The target is the type II toxin-antitoxin system HicB family antitoxin from Gammaproteobacteria.

Target sequence: MLSYKGFLAQIEYEPKTDTLIGEVINAEDVLIFEGSSVKQLKQRFAAVIDDYLTMRSEEGLSNPRPLIGRFTVTLALEDQQKVVNAAAREDVGVQIWLNREIQELLSRFPDSRDCA

Starting nanobody, numbered sequentially along its chain: QWQLVESGGGLVQAGGSLRLSCTASGFTVSDYRTGWYRQTAGNEREWVAFIYSEGIYIYADSVKGRFTISRDNAKNTVYLQMNSLKPEDTAVYYCAAGELGKRPDSWGQGTPVTVSS

Predicted structure:
């Protein structure tokens, strides 16, 4: 999947036209873009998201946010094992342990850029 | 100056179809974001669908899978194919055009669409 400004797009290949079709999966509205190359597809993805954000702002809506965010991280087996073992030591699930550790990490970096 | 003329509105039964047309003069539709807004009584205009530069389409969630926007560059015309119409699609539909990332600079007069149950 492609990612831009927190938005995710699912990509399909259309063999009849030899084109790539992207659809954004975590926006409130339907955003579709097409490209004949990966480079063009990425450029059109960025363009549709930037236009969407501007249009929402001009309609008096707050800047749209990606709907509930889920991140998938790929860890080397060694690191995955460390995460599993750390969570087990505290008798909590991996998801709870990771969320807590991410919150502690994030607390080191106050978000002054969102204050406007 | 820029002008947009809509046509194709009317009365249709729920589940029916209509095709709206928007013909531009004074500018080339493929150079700008061109599309459709609609307005129901007592509400602000809401965007419905846009097309701009080849290969980019935006639809409001409320029309997903039912409406299709398209463009005929030779006729300088943008179309909105409306299928599976519902009574809540009843509105005045406006064609609008403008630069990417900005408010539309030009608006049509509006074409009323009524969907009866």
């Amino acid at each position: 999947m492609l990612s831009y400004k927190g938005f995710l797009a699912q990509i399909e290949y259309e063999p009849k036209t030899d084109t790539l079709i992207g659809e954004v999966i975590n926006a409130e509205d339907v955003l579709i873009f097409e490209g004949s190359s990966v480079k063009q597809l990425k450029q059109r993805f960025a363009a549709v998201i930037d236009d969407y954000l501007t249009m929402r702002s001009e309609e008096g809506l707050s800047n749209p946010r990606p709907l509930i965010g889920r991140f998938t991280v790929t860890l080397a087996l060694e690191d995955q094992q460390k995460v599993v073992n750390a969570a087990a030591r505290e008798d909590v699930g991996v998801q709870i342990w990771l969320n807590r550790e991410i919150q502690e990490l994030l607390s080191r970096f106050p978000d002054s850029r969102d204050c406007a | 100056q820029w002008q947009l003329v809509e046509s194709g509105g009317g009365l249709v039964q729920a589940g029916g179809s209509l095709r709206l047309s928007c013909t531009a003069s004074g500018f080339t539709v493929s150079d700008y974001r061109t599309g459709w807004y609609r307005q129901t009584a007592g509400n602000e205009r809401e965007w419905v669908a846009f097309i701009y530069s080849e290969g980019i389409y935006i639809y409001a969630d409320s029309v997903k899978g039912r409406f299709t926007i398209s463009r005929d560059n030779a006729k300088n015309t943008v179309y909105l194919q409306m299928n599976s119409l519902k009574p809540e699609d009843t509105a005045v539909y406006y064609c609008a055009a403008g630069e990417l990332g900005k408010r539309p600079d030009s608006w049509g007069q509006g074409t009323p669409v009524t969907v009866s149950s």

All structures and binding outcomes here come from predicted complexes and are computed rather than measured.

The first mutant carries I58L in the binder's CDR2, where Ile58 rests against target Leu31 and Val48. Predicted binding is unchanged, and the starting design remains the current lead. Leu58 keeps target Leu31 but trades Val48 for Tyr52 and Met55, apparently an even exchange of hydrophobic contacts.

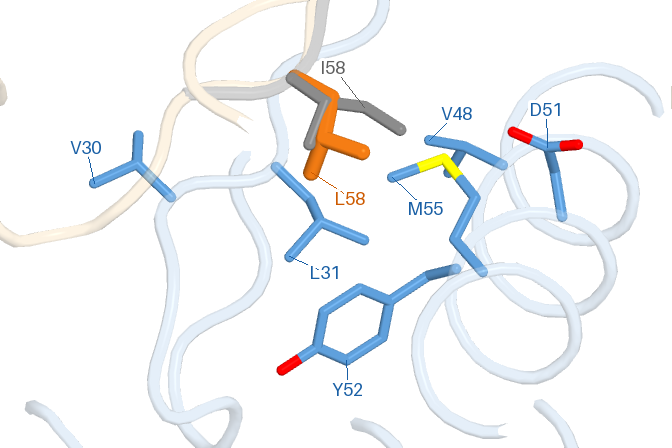
I58L is shown with the old side chain in gray, the new one in orange, and target residues including Leu31, Val48, Tyr52 and Met55 in blue. In every panel, a dashed line is a polar contact in that particular model; the text goes by what most predictions agree on, which may be fewer bonds.

Y59F removes the hydroxyl from binder Tyr59, which forms a backbone hydrogen bond with target Val30 and touches Val30 and Ile32. Predicted binding stays about the same, so the substitution is not kept. Phe59 loses the Ile32 contact but preserves the bond and packing with Val30, suggesting that the hydroxyl adds little.

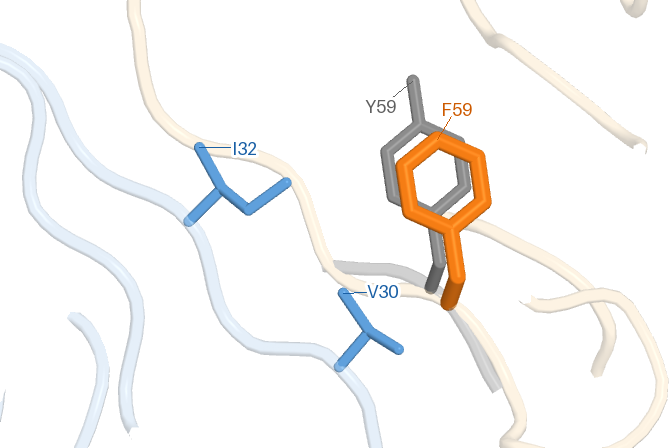
Y59F is shown beside target Val30 and Ile32.

Y59D replaces the same ring, lying against target Val30 and Ile32, with a short acidic side chain. It is predicted to diminish binding, and Tyr59 stays. The mutant cannot be placed reliably on the target. Since phenylalanine is tolerated, this nonpolar stretch of target strand probably suits a ring better than a charge.

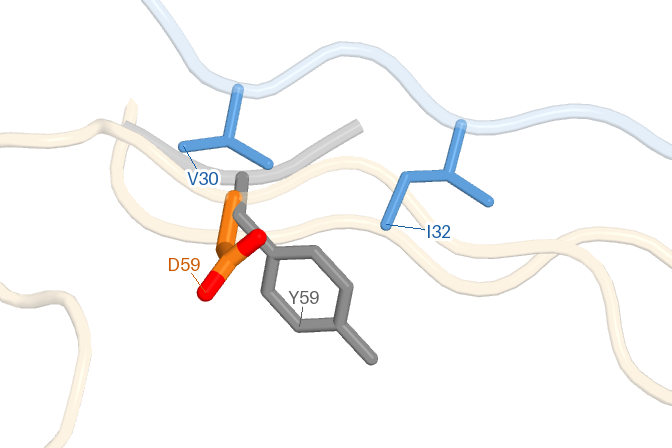
Y59D is shown with target Val30 and Ile32.

R33Y/Y57I alters two binder loops. Arg33 in CDR1 forms a salt bridge with target Asp51, while Tyr57 in CDR2 pairs its backbone with target Ile32 and touches Ile32 and Glu34. The pair is computed to be unfavorable and is dropped. No dependable pose emerges, and the cost could lie in losing the charge, the ring at position 57, or both.

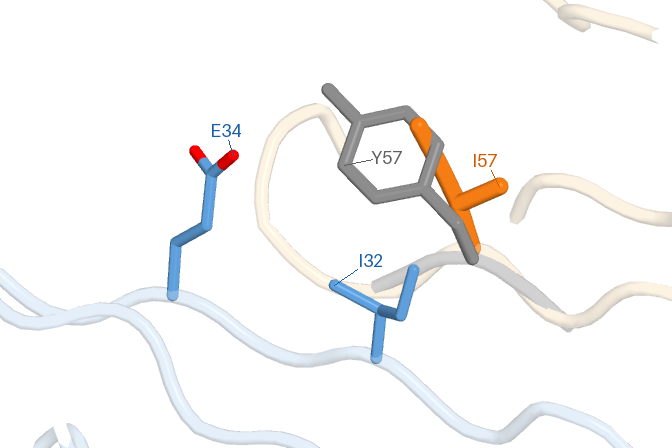
Y57I is overlaid on the earlier design's pose, beside target Ile32 and Glu34.

Y57N/R103H again replaces the binder's ring beside target Ile32, along with Arg103 in CDR3, which contacts target Glu58 and hydrogen-bonds to it through the backbone. Predicted binding is reduced, and neither substitution is kept. The new contacts are uncertain. Asparagine offers less nonpolar surface and histidine is mostly uncharged, so either could be a poorer match.

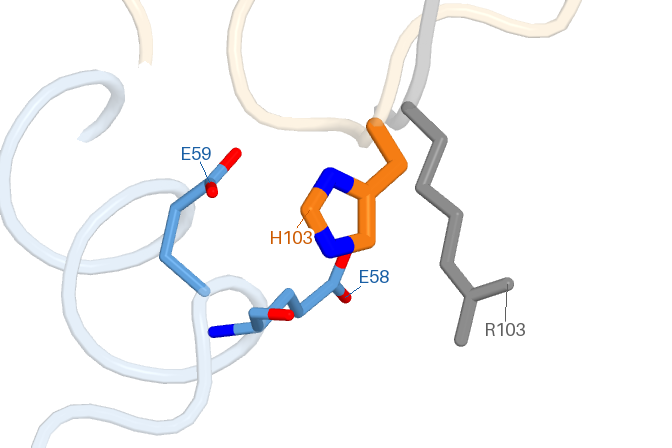
R103H is shown near target Glu58 and Glu59.

F50E/G101K changes binder Phe50, which leans on target Met55, and Gly101, whose backbone bonds to target Asp51. Predicted binding is essentially unchanged, and the current lead stands. Glu50 only grazes Met55, Lys101 brushes target Thr54 and Glu58, and binder Trp47 loses target Glu59. Either the lost contacts matter little, or a lysine near the acidic helix offsets them.

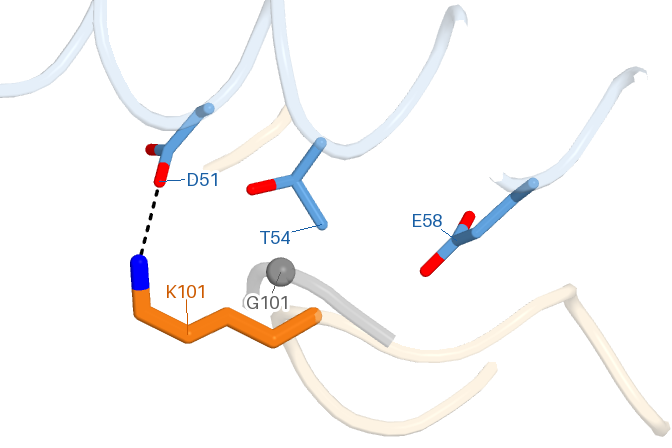
G101K is shown with target Asp51, Thr54 and Glu58.

L100Y/G101T changes neighboring CDR3 residues that both meet target Asp51, Leu100 by packing and Gly101 through its backbone. This mutant is predicted to diminish binding and is set aside. Its placement is unresolved. The larger side chains may crowd the loop against the helix, though their effects cannot be separated.

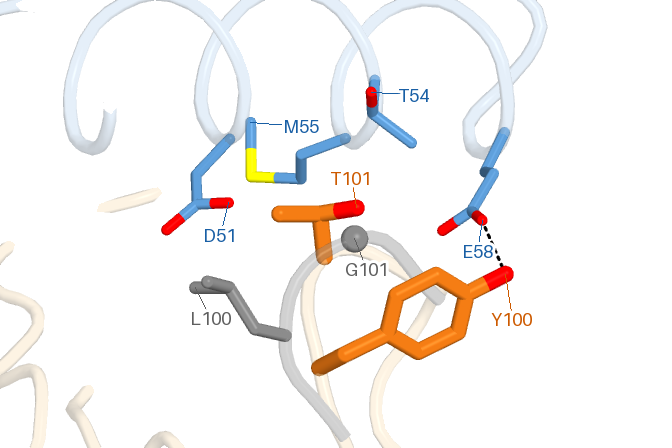
L100Y/G101T is shown with target Asp51, Thr54, Met55 and Glu58.

I58A/D105S trims binder Ile58, which touches target Leu31 and Val48, and replaces binder Asp105, which has no consistent partner on the target. The pair is computed to be neutral and is not adopted. Ala58 just reaches target Val30 and Leu31, and Ser105 makes no lasting contact. In this background, bulk at position 58 seems dispensable.

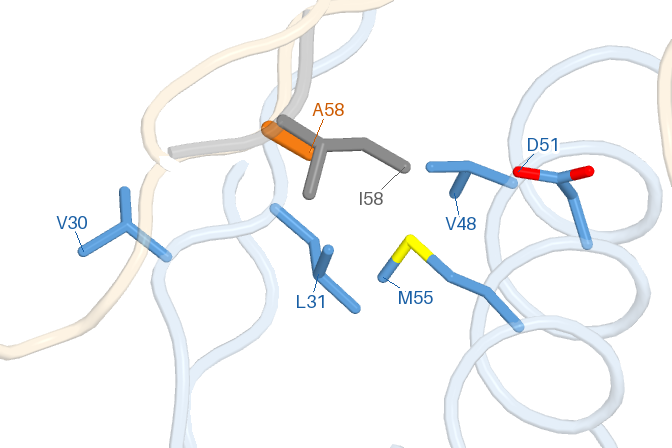
I58A is shown among target Val30, Leu31, Val48 and Met55.

G55Y adds a ring at binder Gly55, whose backbone pairs with that of target Glu34. Predicted binding is unchanged, so glycine stays. Tyr55 retains the bond and lies against target Glu34 and Arg44, while binder Tyr37 gains target Glu59. However, binder Tyr52 loses target Asp51, and binder Glu54 and Ile56 lose Arg44. The gains and losses plausibly cancel.

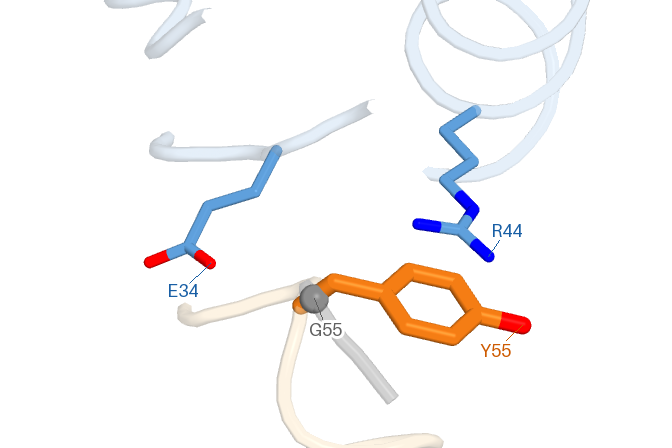
G55Y is shown beside target Glu34 and Arg44.

I56Y enlarges binder Ile56, which sits against Arg44 and Val48 on the target helix. The substitution is predicted to boost binding, and this mutant becomes the current lead. Tyr56 contacts target Phe33, Ala47, Val48 and Asp51 and hydrogen-bonds to Asp51. Binder Ile58 also gains target Tyr52, while the binder's own Tyr52 loses Asp51. The likely advantage is a ring large enough to span strand and helix, tipped by a hydroxyl suited to the aspartate.

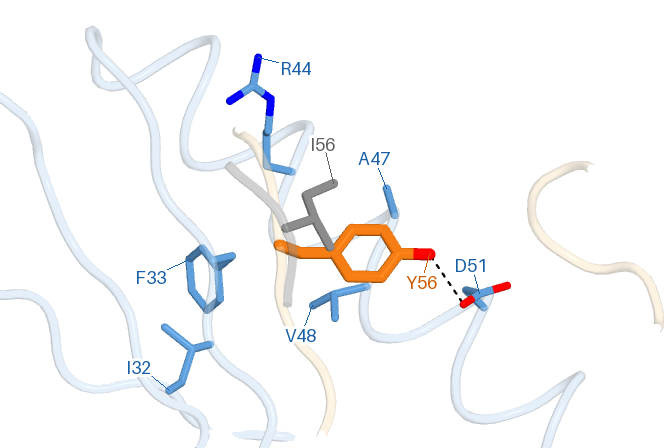
I56Y is shown among target Phe33, Arg44, Ala47, Val48 and Asp51.

Y56L/R103K replaces that new tyrosine, set between target Phe33 and the helix, and binder Arg103, which packs and hydrogen-bonds with target Glu58. Predicted binding is sharply reduced, and both substitutions are discarded. No reliable complex is obtained. Leucine lacks tyrosine's reach and hydroxyl, while lysine keeps arginine's charge but has less hydrogen-bonding capacity, so both may contribute.

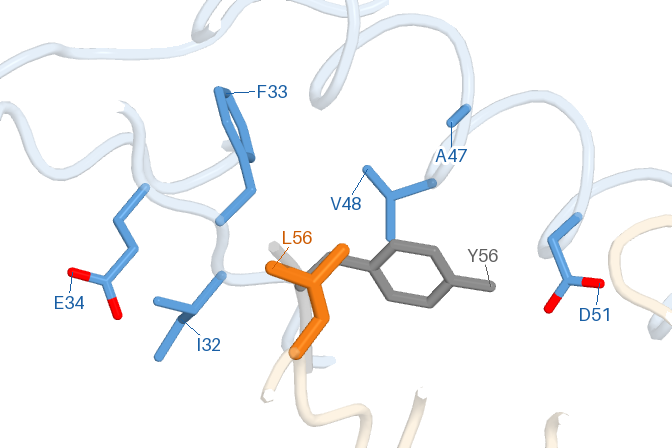
Y56L is shown with target Phe33, Ala47, Val48 and Asp51.

Y57F removes the hydroxyl from binder Tyr57, which in the current lead lies on target Ile32 and pairs with its backbone. It is computed to be unfavorable, and the current lead is retained. Phe57 makes the same interactions, so the contacts do not explain the decline.

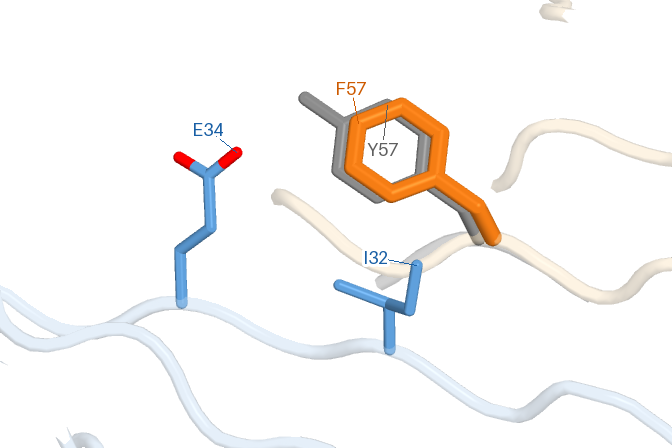
Y57F is shown beside target Ile32 and Glu34.

I58L is now tested alongside Tyr56, where binder Ile58 touches target Leu31, Val48 and Tyr52. Predicted binding is reduced, and isoleucine stays. Leu58 again contacts target Leu31, Tyr52 and Met55, but binder Tyr56 loses target Phe33. A previously neutral substitution may therefore become costly by disturbing a newly introduced neighbor.

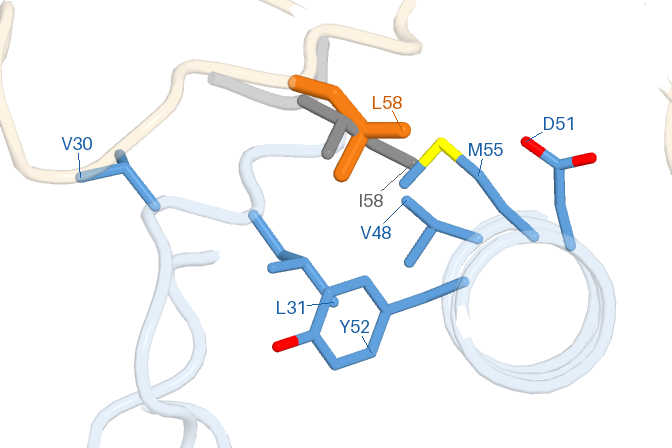
I58L is shown among target Leu31, Val48, Tyr52 and Met55.

Y57I/Y59R replaces the binder tyrosines that pack against and pair backbones with target Ile32 and Val30, respectively. It is predicted to diminish binding greatly and is not kept. The modelled arrangement is too uncertain to assign contacts. Removing both rings and placing a charge beside valine probably weakens the nonpolar support for the paired strands.

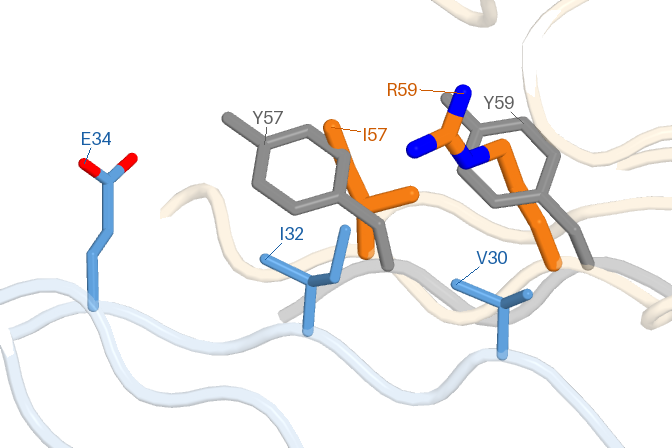
Y57I/Y59R is shown along target Val30, Ile32 and Glu34.

Y57P puts proline where binder Tyr57 makes its backbone hydrogen bond with target Ile32. It is computed to be strongly unfavorable and is rejected. No convincing pose is found. Proline has no amide hydrogen to donate and restricts the backbone, so it likely disrupts strand pairing as well as removing the aromatic ring.

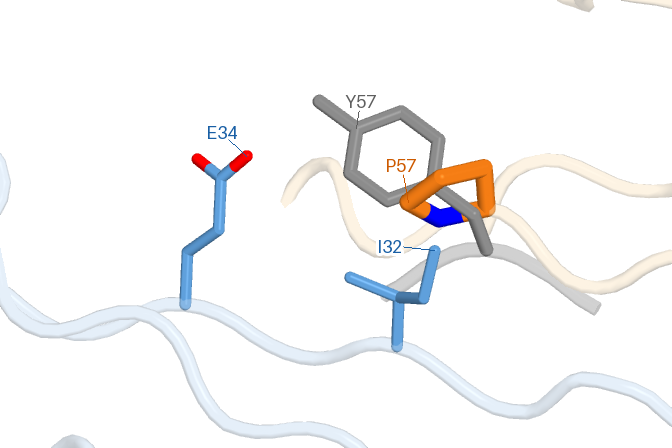
Y57P is overlaid on the earlier design's pose, next to target Ile32 and Glu34.

R33G/E54N removes the binder arginine that forms a salt bridge with target Asp51 and changes binder Glu54, whose backbone bonds to target Arg44. Predicted binding is greatly reduced, leaving the current lead in place. The new contacts cannot be established. A lost salt bridge and a more flexible CDR1 are plausible causes, but E54N may share responsibility.

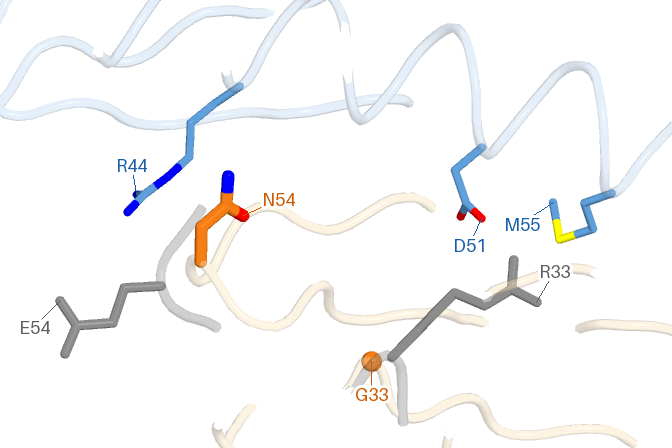
R33G/E54N is overlaid on the earlier design's pose, with target Arg44, Asp51 and Met55.

G55S/Y56F changes binder Gly55, paired with the backbone of target Glu34, and removes the hydroxyl from Tyr56, which hydrogen-bonds to target Asp51. The pair is predicted to diminish binding and is dropped. The binder's position is poorly defined. Since position 55 earlier tolerated tyrosine, the missing hydroxyl is a reasonable suspect, although Y56F is not tested alone.

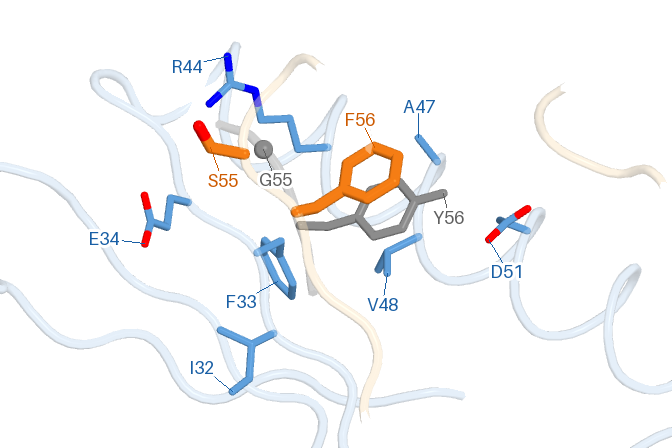
G55S/Y56F is shown with target Phe33, Glu34, Arg44, Val48 and Asp51.

Y57F/L100K removes the hydroxyl from binder Tyr57, beside target Ile32, and puts a positive charge at binder Leu100, which rests against target Asp51. Predicted binding is greatly improved, and both substitutions enter the current lead. Phe57 keeps its packing and backbone bond with Ile32, while Lys100 forms a salt bridge with Asp51. Binder Arg33 switches from Asp51 to a salt bridge with target Glu58, and binder Tyr52 regains Asp51. The gain comes despite binder Gly55 losing its bond to target Glu34 and binder Glu54 approaching the like-charged Asp51.

Because Y57F alone is unfavorable in the same background, the credit goes to L100K. Lysine probably suits the aspartate better than leucine does, and it may free Arg33 to engage another acidic residue.

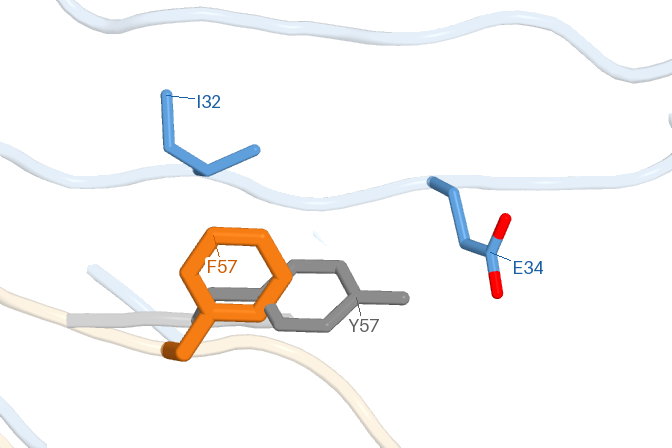
Y57F is shown with target Ile32 and Glu34.

The best design overall is I56Y/Y57F/L100K, with a confidently modelled interface and predicted binding far better than that of the starting nanobody.

Final sequence: QWQLVESGGGLVQAGGSLRLSCTASGFTVSDYRTGWYRQTAGNEREWVAFIYSEGYFIYADSVKGRFTISRDNAKNTVYLQMNSLKPEDTAVYYCAAGEKGKRPDSWGQGTPVTVSS

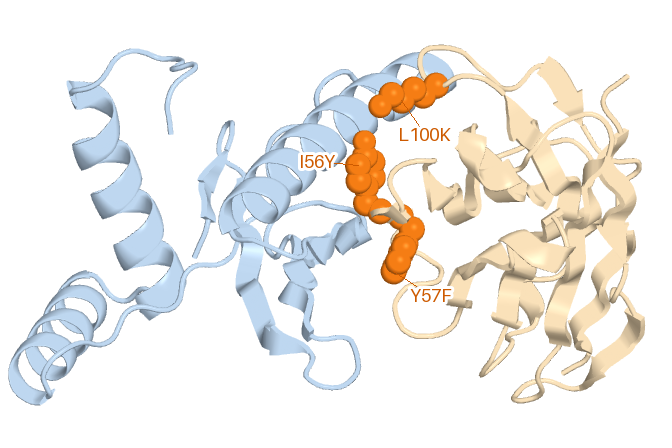
The whole final complex is shown with the target in pale blue, the binder in pale orange, and the side chains changed by I56Y/Y57F/L100K as orange spheres.

The predictions favor a binder that pairs its CDR2 backbone with the target strand, joining binder positions 57 and 59 to target Ile32 and Val30. Aromatic side chains suit both positions, although Phe57 shows no advantage of its own over tyrosine. Binder position 56 favors tyrosine, which reaches target Phe33, Ala47 and Val48 while hydrogen-bonding to Asp51. With that tyrosine present, isoleucine is preferred to leucine at binder position 58.

Opposite the target's acidic helix, the predictions favor positive charge. Binder Lys100 pairs with target Asp51, Arg33 with Glu58, and Arg103 with Glu59. The evidence is clearest for Lys100, since the arginines are replaced only in double mutants. The substitutions to avoid in the binder are proline at 57 and aspartate at 59 and, less certainly because they come in pairs, those that otherwise remove the rings at 57 and 59, replace Tyr56 or either arginine, or enlarge positions 100 and 101 together.